The binder, an antibody Fv, covers a mostly helical surface and nearby loops on a DUF4939 domain-containing protein from turbot, Scophthalmus maximus. The surface mixes hydrophobic, polar and charged side chains. Every structure and outcome here is a model prediction, not an experimental result.

Target, possibly one domain of the protein: TTGMSVMMFLLGQHDQLIRKLLENNHQLVNQVTQLSTQVANLPALSSPPLPPFAGELNKCRGFLLQCGLVFQQKPQSFSTESAKVHYVLGLLRGRALVWAEAVCTDQHLQALSFEGLSTKLRTVLAIRTMPEMLPGGC

Starting design: VH: QVQLVESGPGRVKPSQTLSLTCTVSGDSISNVFSSWNWIRQPAGKELEWIGRIYSSGRTEYNPSLKSRVTISVDRSKNEFSLTLNSVTAADTAVYFCGRRDILIGLDYWGQGTLVTVSS VL: AIQMTQSPSTLSASVGDRVTITCRASQDIVYLLAWYQQKPGKAPKLLIYDATNLESGVPTRFSGSGSGTEFTLTISSLQPDDFASYYCQQQLEDLTFGRGTKVEIK

Numbering runs sequentially along each chain rather than by an antibody scheme. Residues marked heavy or light belong to the binder, and all others to the target. Each trial modifies the working design, the best so far, and is compared with it.

## Trial 1: heavy 32 and light 32

Our model suggests that swapping heavy valine 32 to leucine and light leucine 32 to asparagine greatly hinders recognition. Heavy Val32, in CDR-H1, rests against Gly68, Phe71 and Gln72, while light Leu32, in CDR-L1, grazes Thr119, Arg122 and Thr123. The variant cannot be placed reliably, so contacts cannot explain the loss. Both swaps are dropped.

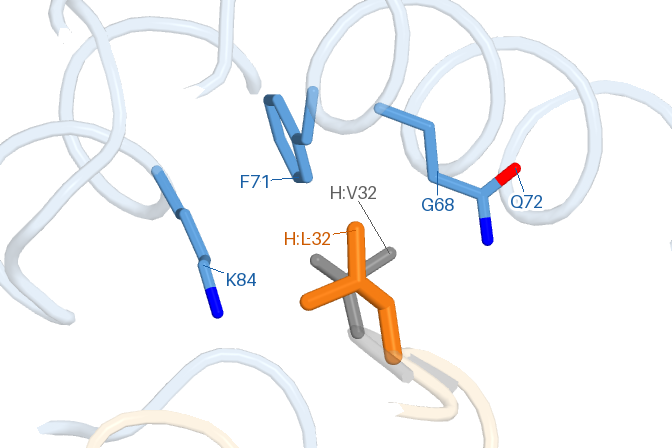
Heavy valine 32 to leucine near Gly68, Phe71 and Gln72, with the old side chain gray, the new one orange and target residues blue. The close-ups each come from a single predicted structure, whose polar contacts are dashed; the description keeps to bonds found in a majority of the models.

## Trial 2: heavy 102

Swapping heavy isoleucine 102 to phenylalanine sends predicted affinity sharply up. In CDR-H3, the isoleucine contacts Phe114, Glu115 and Ser118. The ring keeps these and also reaches Leu64 and Leu65. Fuller coverage of this hydrophobic patch probably outweighs the contacts lost elsewhere, including hydrogen bonds to Glu115 and Arg61. This becomes the working design.

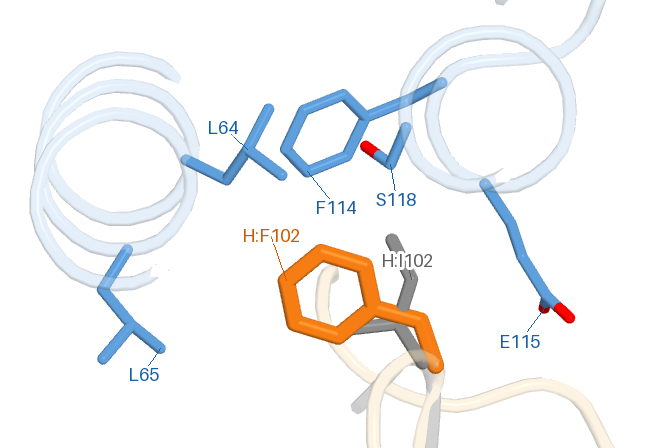
Heavy isoleucine 102 to phenylalanine, with Leu64, Leu65, Phe114, Glu115 and Ser118.

## Trial 3: heavy 30 and 35

Modelling places heavy serine 30 to tyrosine, with heavy serine 35 to leucine, far below the working design. Heavy Tyr30 keeps the backbone hydrogen bond to Gln72 and adds contact with Thr33, while heavy Leu35 presses on Glu115, which the serine only brushes. Despite new contacts with Leu22 and His26, heavy Phe102 leaves Leu64 and Leu65, a plausible cause of the loss. Neither swap is kept.

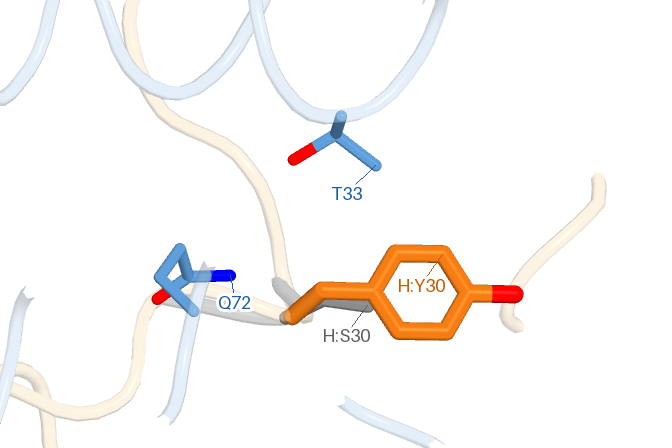
Heavy serine 30 to tyrosine, with Thr33 and Gln72.

## Trial 4: light 32

For the light leucine 32 to histidine variant, predicted affinity declines. The leucine now lies against Thr119 and Thr123, and histidine replaces that packing with a hydrogen bond to Thr123. In this setting, the bond apparently fails to repay the lost nonpolar contact. The leucine stays.

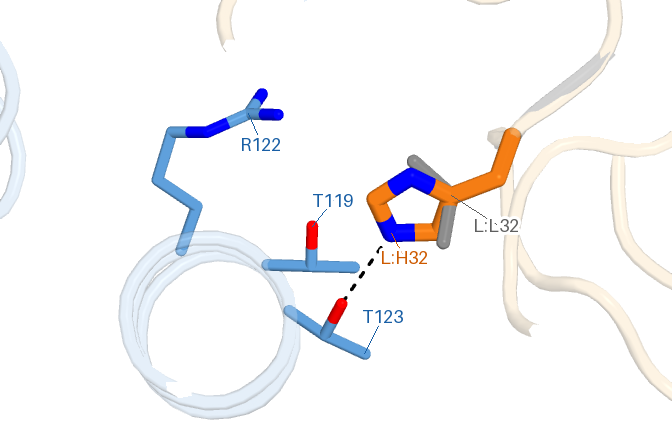
Light leucine 32 to histidine, with Thr119, Arg122 and Thr123.

## Trial 5: heavy 33 and 103

The model suggests that heavy phenylalanine 33 to leucine, with heavy leucine 103 to isoleucine, strongly hinders recognition. Heavy Leu33 holds Leu65 and Gly68 but loses Leu69. Heavy Ile103, branched closer to the backbone, holds Arg61 but loses Leu65 and Arg122. Both thin the packing around the target's leucines, so either could be responsible. Both are discarded.

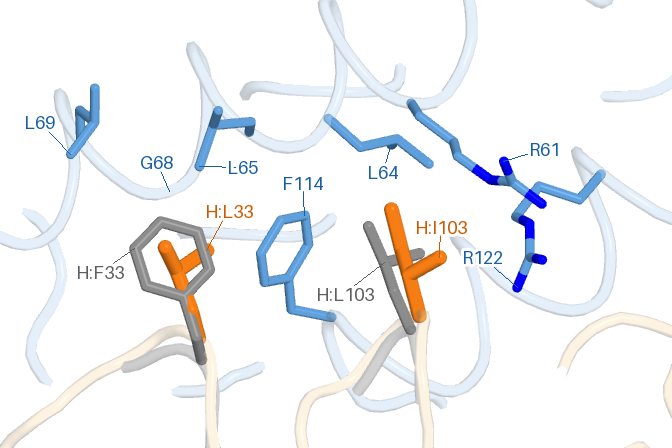
Heavy phenylalanine 33 to leucine and heavy leucine 103 to isoleucine, with Arg61, Leu65, Gly68, Leu69 and Arg122.

## Trial 6: light 31

With light tyrosine 31 to glutamine, predicted affinity is sharply down. The tyrosine lies on Ala126 and hydrogen bonds to the Arg122 backbone. Glutamine makes no lasting contact, and neighboring light Leu32 loses Thr123. A flexible amide seems a poor substitute for a broad ring against this helix, so the swap is dropped.

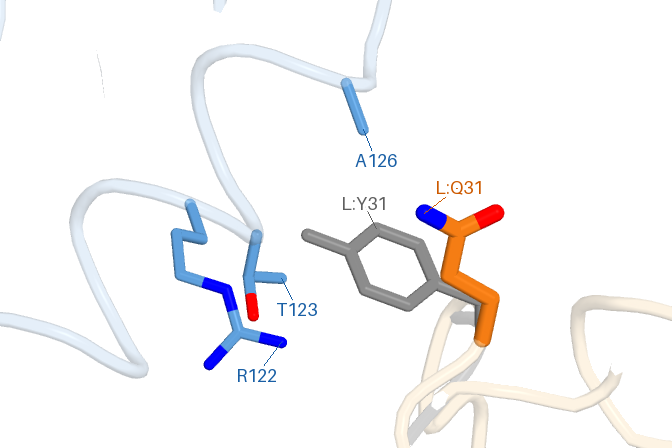
Light tyrosine 31 to glutamine, with Arg122, Thr123 and Ala126.

## Trial 7: heavy 56 and 60

Heavy serine 56 to aspartate, with heavy glutamate 60 to tyrosine, is computed to be about level with the working design. In CDR-H2, the serine hydrogen bonds to Glu81. Aspartate bonds to that residue's backbone but brings like charges together. Heavy Tyr60 turns a glancing contact with Ser113 into packing and bonds to the Ala111 backbone. Elsewhere, bonds form to Glu115 and break at Gln72, so gains and losses may cancel. Neither swap carries forward.

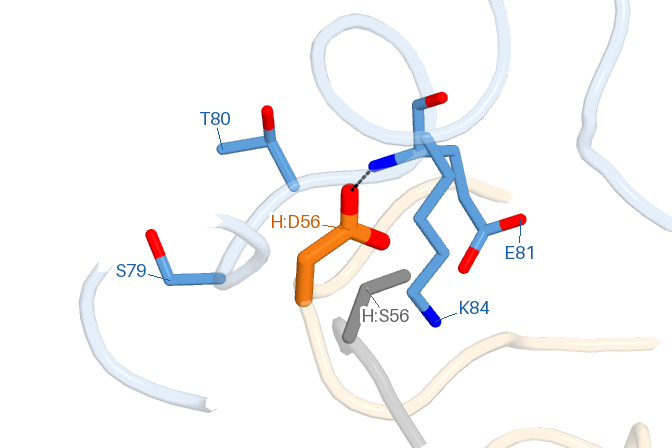
Heavy serine 56 to aspartate, with Ser79, Thr80, Glu81 and Lys84.

## Trial 8: light 50

For light aspartate 50 to glutamate, expected affinity falls. The CDR-L2 aspartate forms a salt bridge with Arg122. The longer glutamate also reaches Arg61 but approaches the negative Asp15, while the pose shifts and heavy Phe102 loses Leu65. Repulsion and disturbed packing may cost more than the added bridge gives. The aspartate stays.

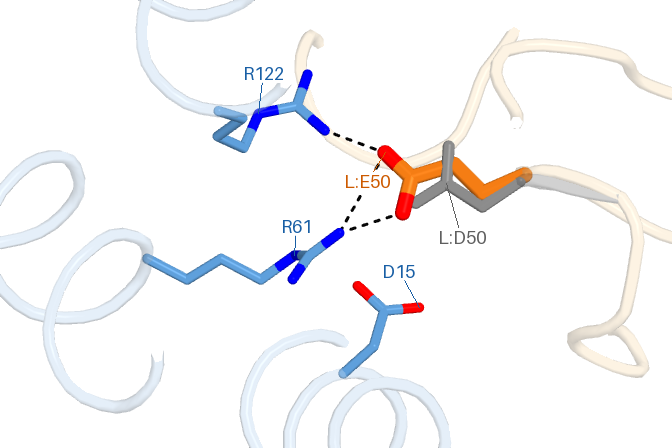
Light aspartate 50 to glutamate, with Asp15, Arg61 and Arg122.

## Trial 9: heavy 100 and light 91

Our model suggests that heavy arginine 100 to asparagine, with light glutamine 91 to serine, hinders recognition. The CDR-H3 salt bridge to Glu115 becomes a hydrogen bond from a neutral amide, while light 91, in CDR-L3, only skims Thr119 either way. The lost charge pairing is the likelier cause, though it is not isolated here. Both swaps are dropped.

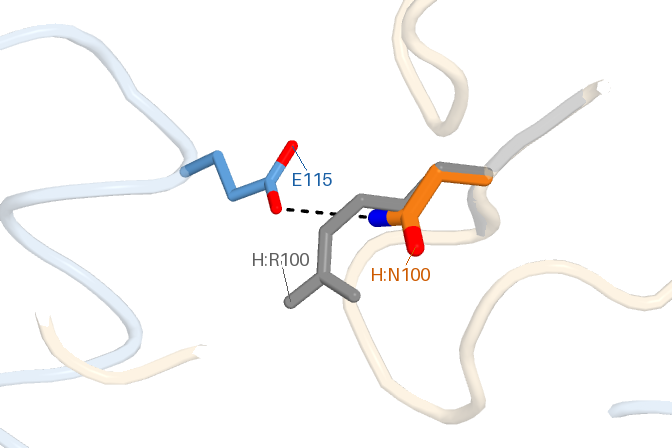
Heavy arginine 100 to asparagine, with Glu115.

## Trial 10: heavy 101 and light 31

Swapping heavy aspartate 101 to asparagine and light tyrosine 31 to phenylalanine moves predicted affinity up. The aspartate has no stable target contact, whereas the neutral asparagine touches and hydrogen bonds to Thr33. CDR-H1 also gains contacts with Thr33, Gln34 and Thr37. Light Phe31 gives up the hydroxyl's hydrogen bond but lies against Arg122 and Ala126, suggesting that the ring is the useful part. The credit cannot be divided, and both swaps enter the working design.

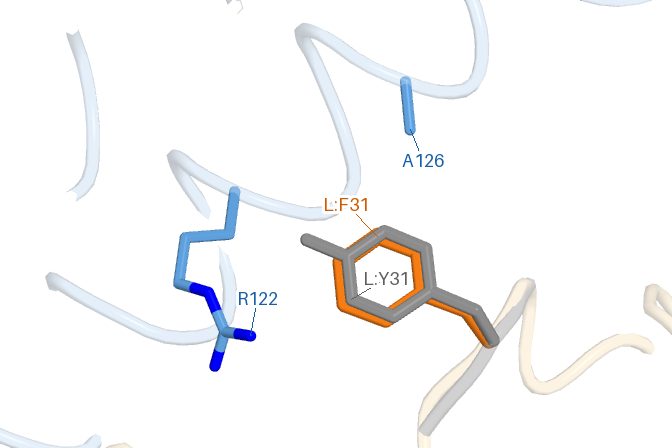
Light tyrosine 31 to phenylalanine, with Arg122 and Ala126.

## Trial 11: heavy 28 and 100

Modelling puts heavy serine 28 to methionine, with heavy arginine 100 to methionine, far below the working design. Heavy Met28 loses the serine's contact with Thr37, and heavy Gly26 loses its bond to Gln34. Heavy Met100 is long but uncharged, and leaves only a faint contact with Glu115 in place of the salt bridge. Both sites may contribute, and neither swap is kept.

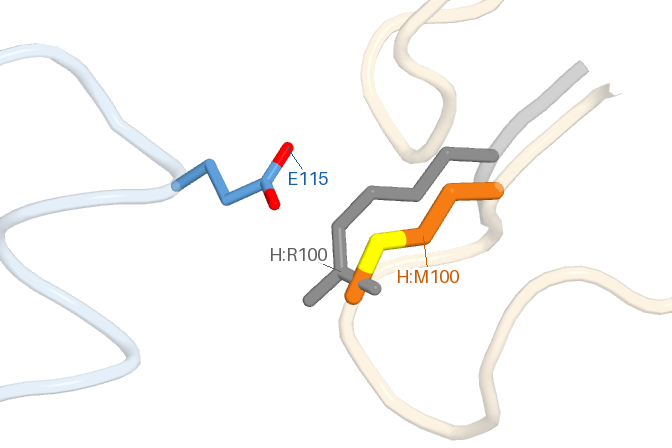
Heavy arginine 100 to methionine, with Glu115.

## Trial 12: light 92

For light leucine 92 to tyrosine, predicted affinity holds about steady. The CDR-L3 leucine just reaches Thr119 and Thr123, and the larger ring settles against Thr123. This peripheral contact seems to add little, so the working design is unchanged.

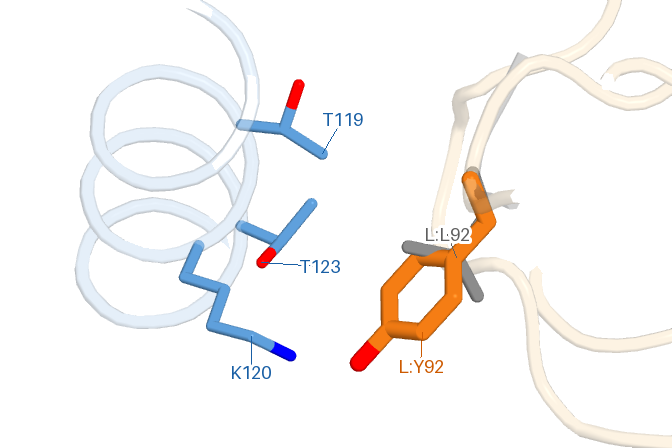
Light leucine 92 to tyrosine, with Thr119, Lys120 and Thr123.

## Trial 13: heavy 100

The model suggests that heavy arginine 100 to tyrosine hinders recognition. The tyrosine hardly meets Glu115, and the salt bridge disappears. Heavy Phe33 gains Phe114 but loses Ser36 and Leu69, and heavy Val32 loses Phe71. As a lone swap, this is more direct evidence that bulk does not replace positive charge here. The arginine stays.

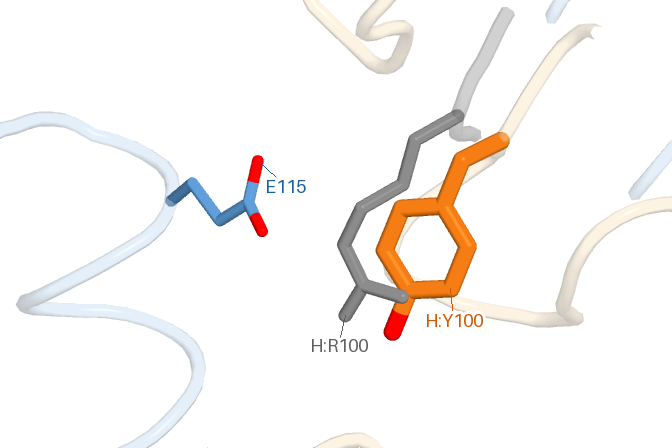
Heavy arginine 100 to tyrosine, with Glu115.

## Trial 14: heavy 30 and 104

With heavy serine 30 to leucine and heavy isoleucine 104 to asparagine, predicted affinity is down. Heavy 30 loses its backbone hydrogen bond to Gln72, while heavy 104 trades nonpolar contact with Val29 for a hydrogen bond to Arg61. CDR-H1 also lets go at Thr33, Ser36 and Thr37. A looser hold on that helix may explain the decline. Both swaps are discarded.

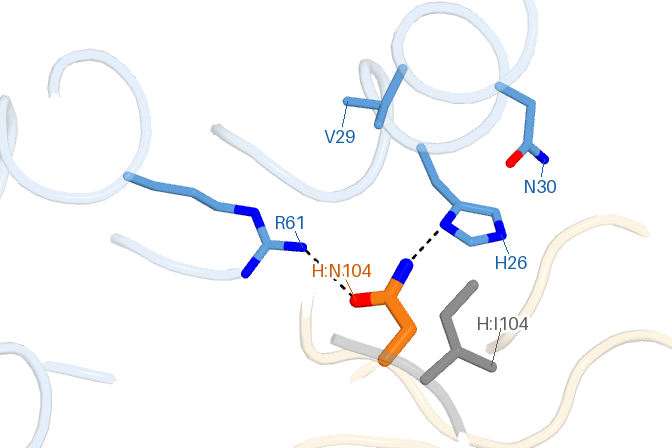
Heavy isoleucine 104 to asparagine, with His26, Val29, Asn30 and Arg61.

## Trial 15: heavy 100 and light 32

Heavy arginine 100 to lysine, with light leucine 32 to histidine, is computed to be roughly even with the working design. Lysine preserves the Glu115 salt bridge, consistent with charge being what matters there. Light His32 trades packing on Thr123 for a hydrogen bond, as in trial 4, but now also rests on Thr119, which may soften its cost. Light Asp50 loses a bridge to Arg61. Neither swap is adopted.

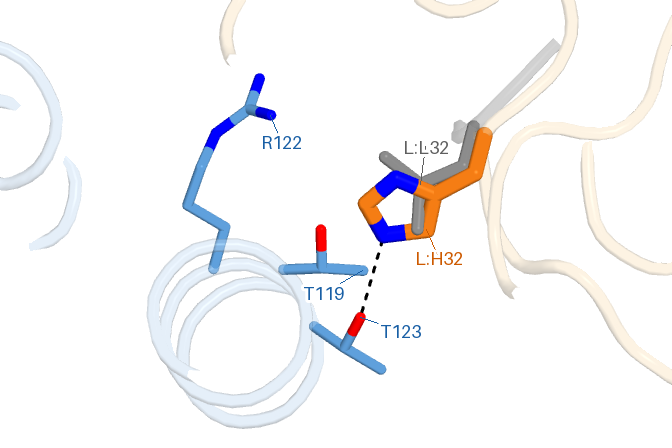
Light leucine 32 to histidine, with Thr119, Arg122 and Thr123.

## Trial 16: heavy 31

For heavy asparagine 31 to histidine, expected affinity declines. The asparagine bonds to the Thr33 backbone and touches Thr37, while histidine merely brushes Gln72. Neighboring CDR-H1 residues lose hydrogen bonds to Gln34 and Gln72, suggesting that the compact amide helps seat the loop. The swap is dropped.

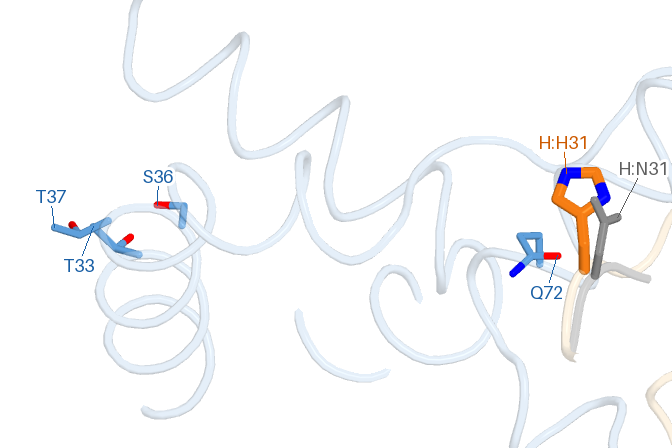
Heavy asparagine 31 to histidine, with Thr33, Ser36, Thr37 and Gln72.

## What the target wants

The best design comes from trial 10 and combines heavy Asn101, heavy Phe102 and light Phe31. It is predicted to bind far better than the start, with moderate confidence in the modelled interface.

Final design: VH: QVQLVESGPGRVKPSQTLSLTCTVSGDSISNVFSSWNWIRQPAGKELEWIGRIYSSGRTEYNPSLKSRVTISVDRSKNEFSLTLNSVTAADTAVYFCGRRNFLIGLDYWGQGTLVTVSS VL: AIQMTQSPSTLSASVGDRVTITCRASQDIVFLLAWYQQKPGKAPKLLIYDATNLESGVPTRFSGSGSGTEFTLTISSLQPDDFASYYCQQQLEDLTFGRGTKVEIK

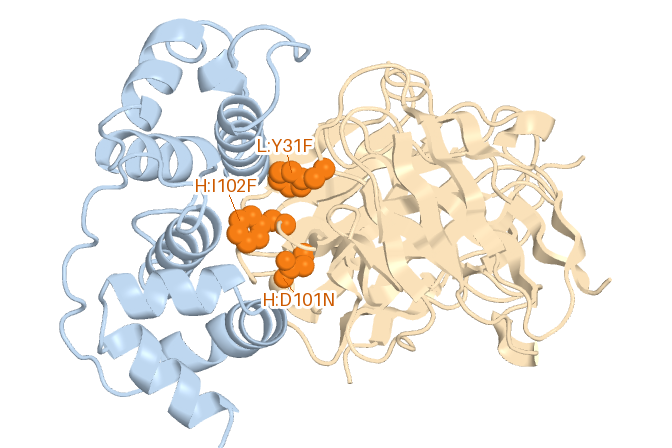
The whole final complex, target pale blue and binder pale orange, with side chains that differ from the start as orange spheres.

The predictions favor a hydrophobic center, above all an aromatic ring at heavy 102 spanning Leu64, Leu65 and Phe114. Heavy Val32, Phe33 and Leu103 extend that packing, though they are varied only in paired swaps. Light 31 prefers a ring against Ala126, and its hydroxyl appears dispensable.

Around this center, the predictions favor a positive side chain at heavy 100 for Glu115, and the short acid at light 50 for Arg61 and Arg122. Along the helix bearing Thr33 and Thr37, they favor compact, neutral polar residues: asparagine at heavy 31 and, less certainly, at heavy 101.

They weigh against neutralizing heavy 100, removing the ring at light 31, lengthening light 50 toward Asp15, and enlarging CDR-H1 side chains. New contacts at the rim are not expected to pay off when they pull heavy Phe102 away from the target's leucines.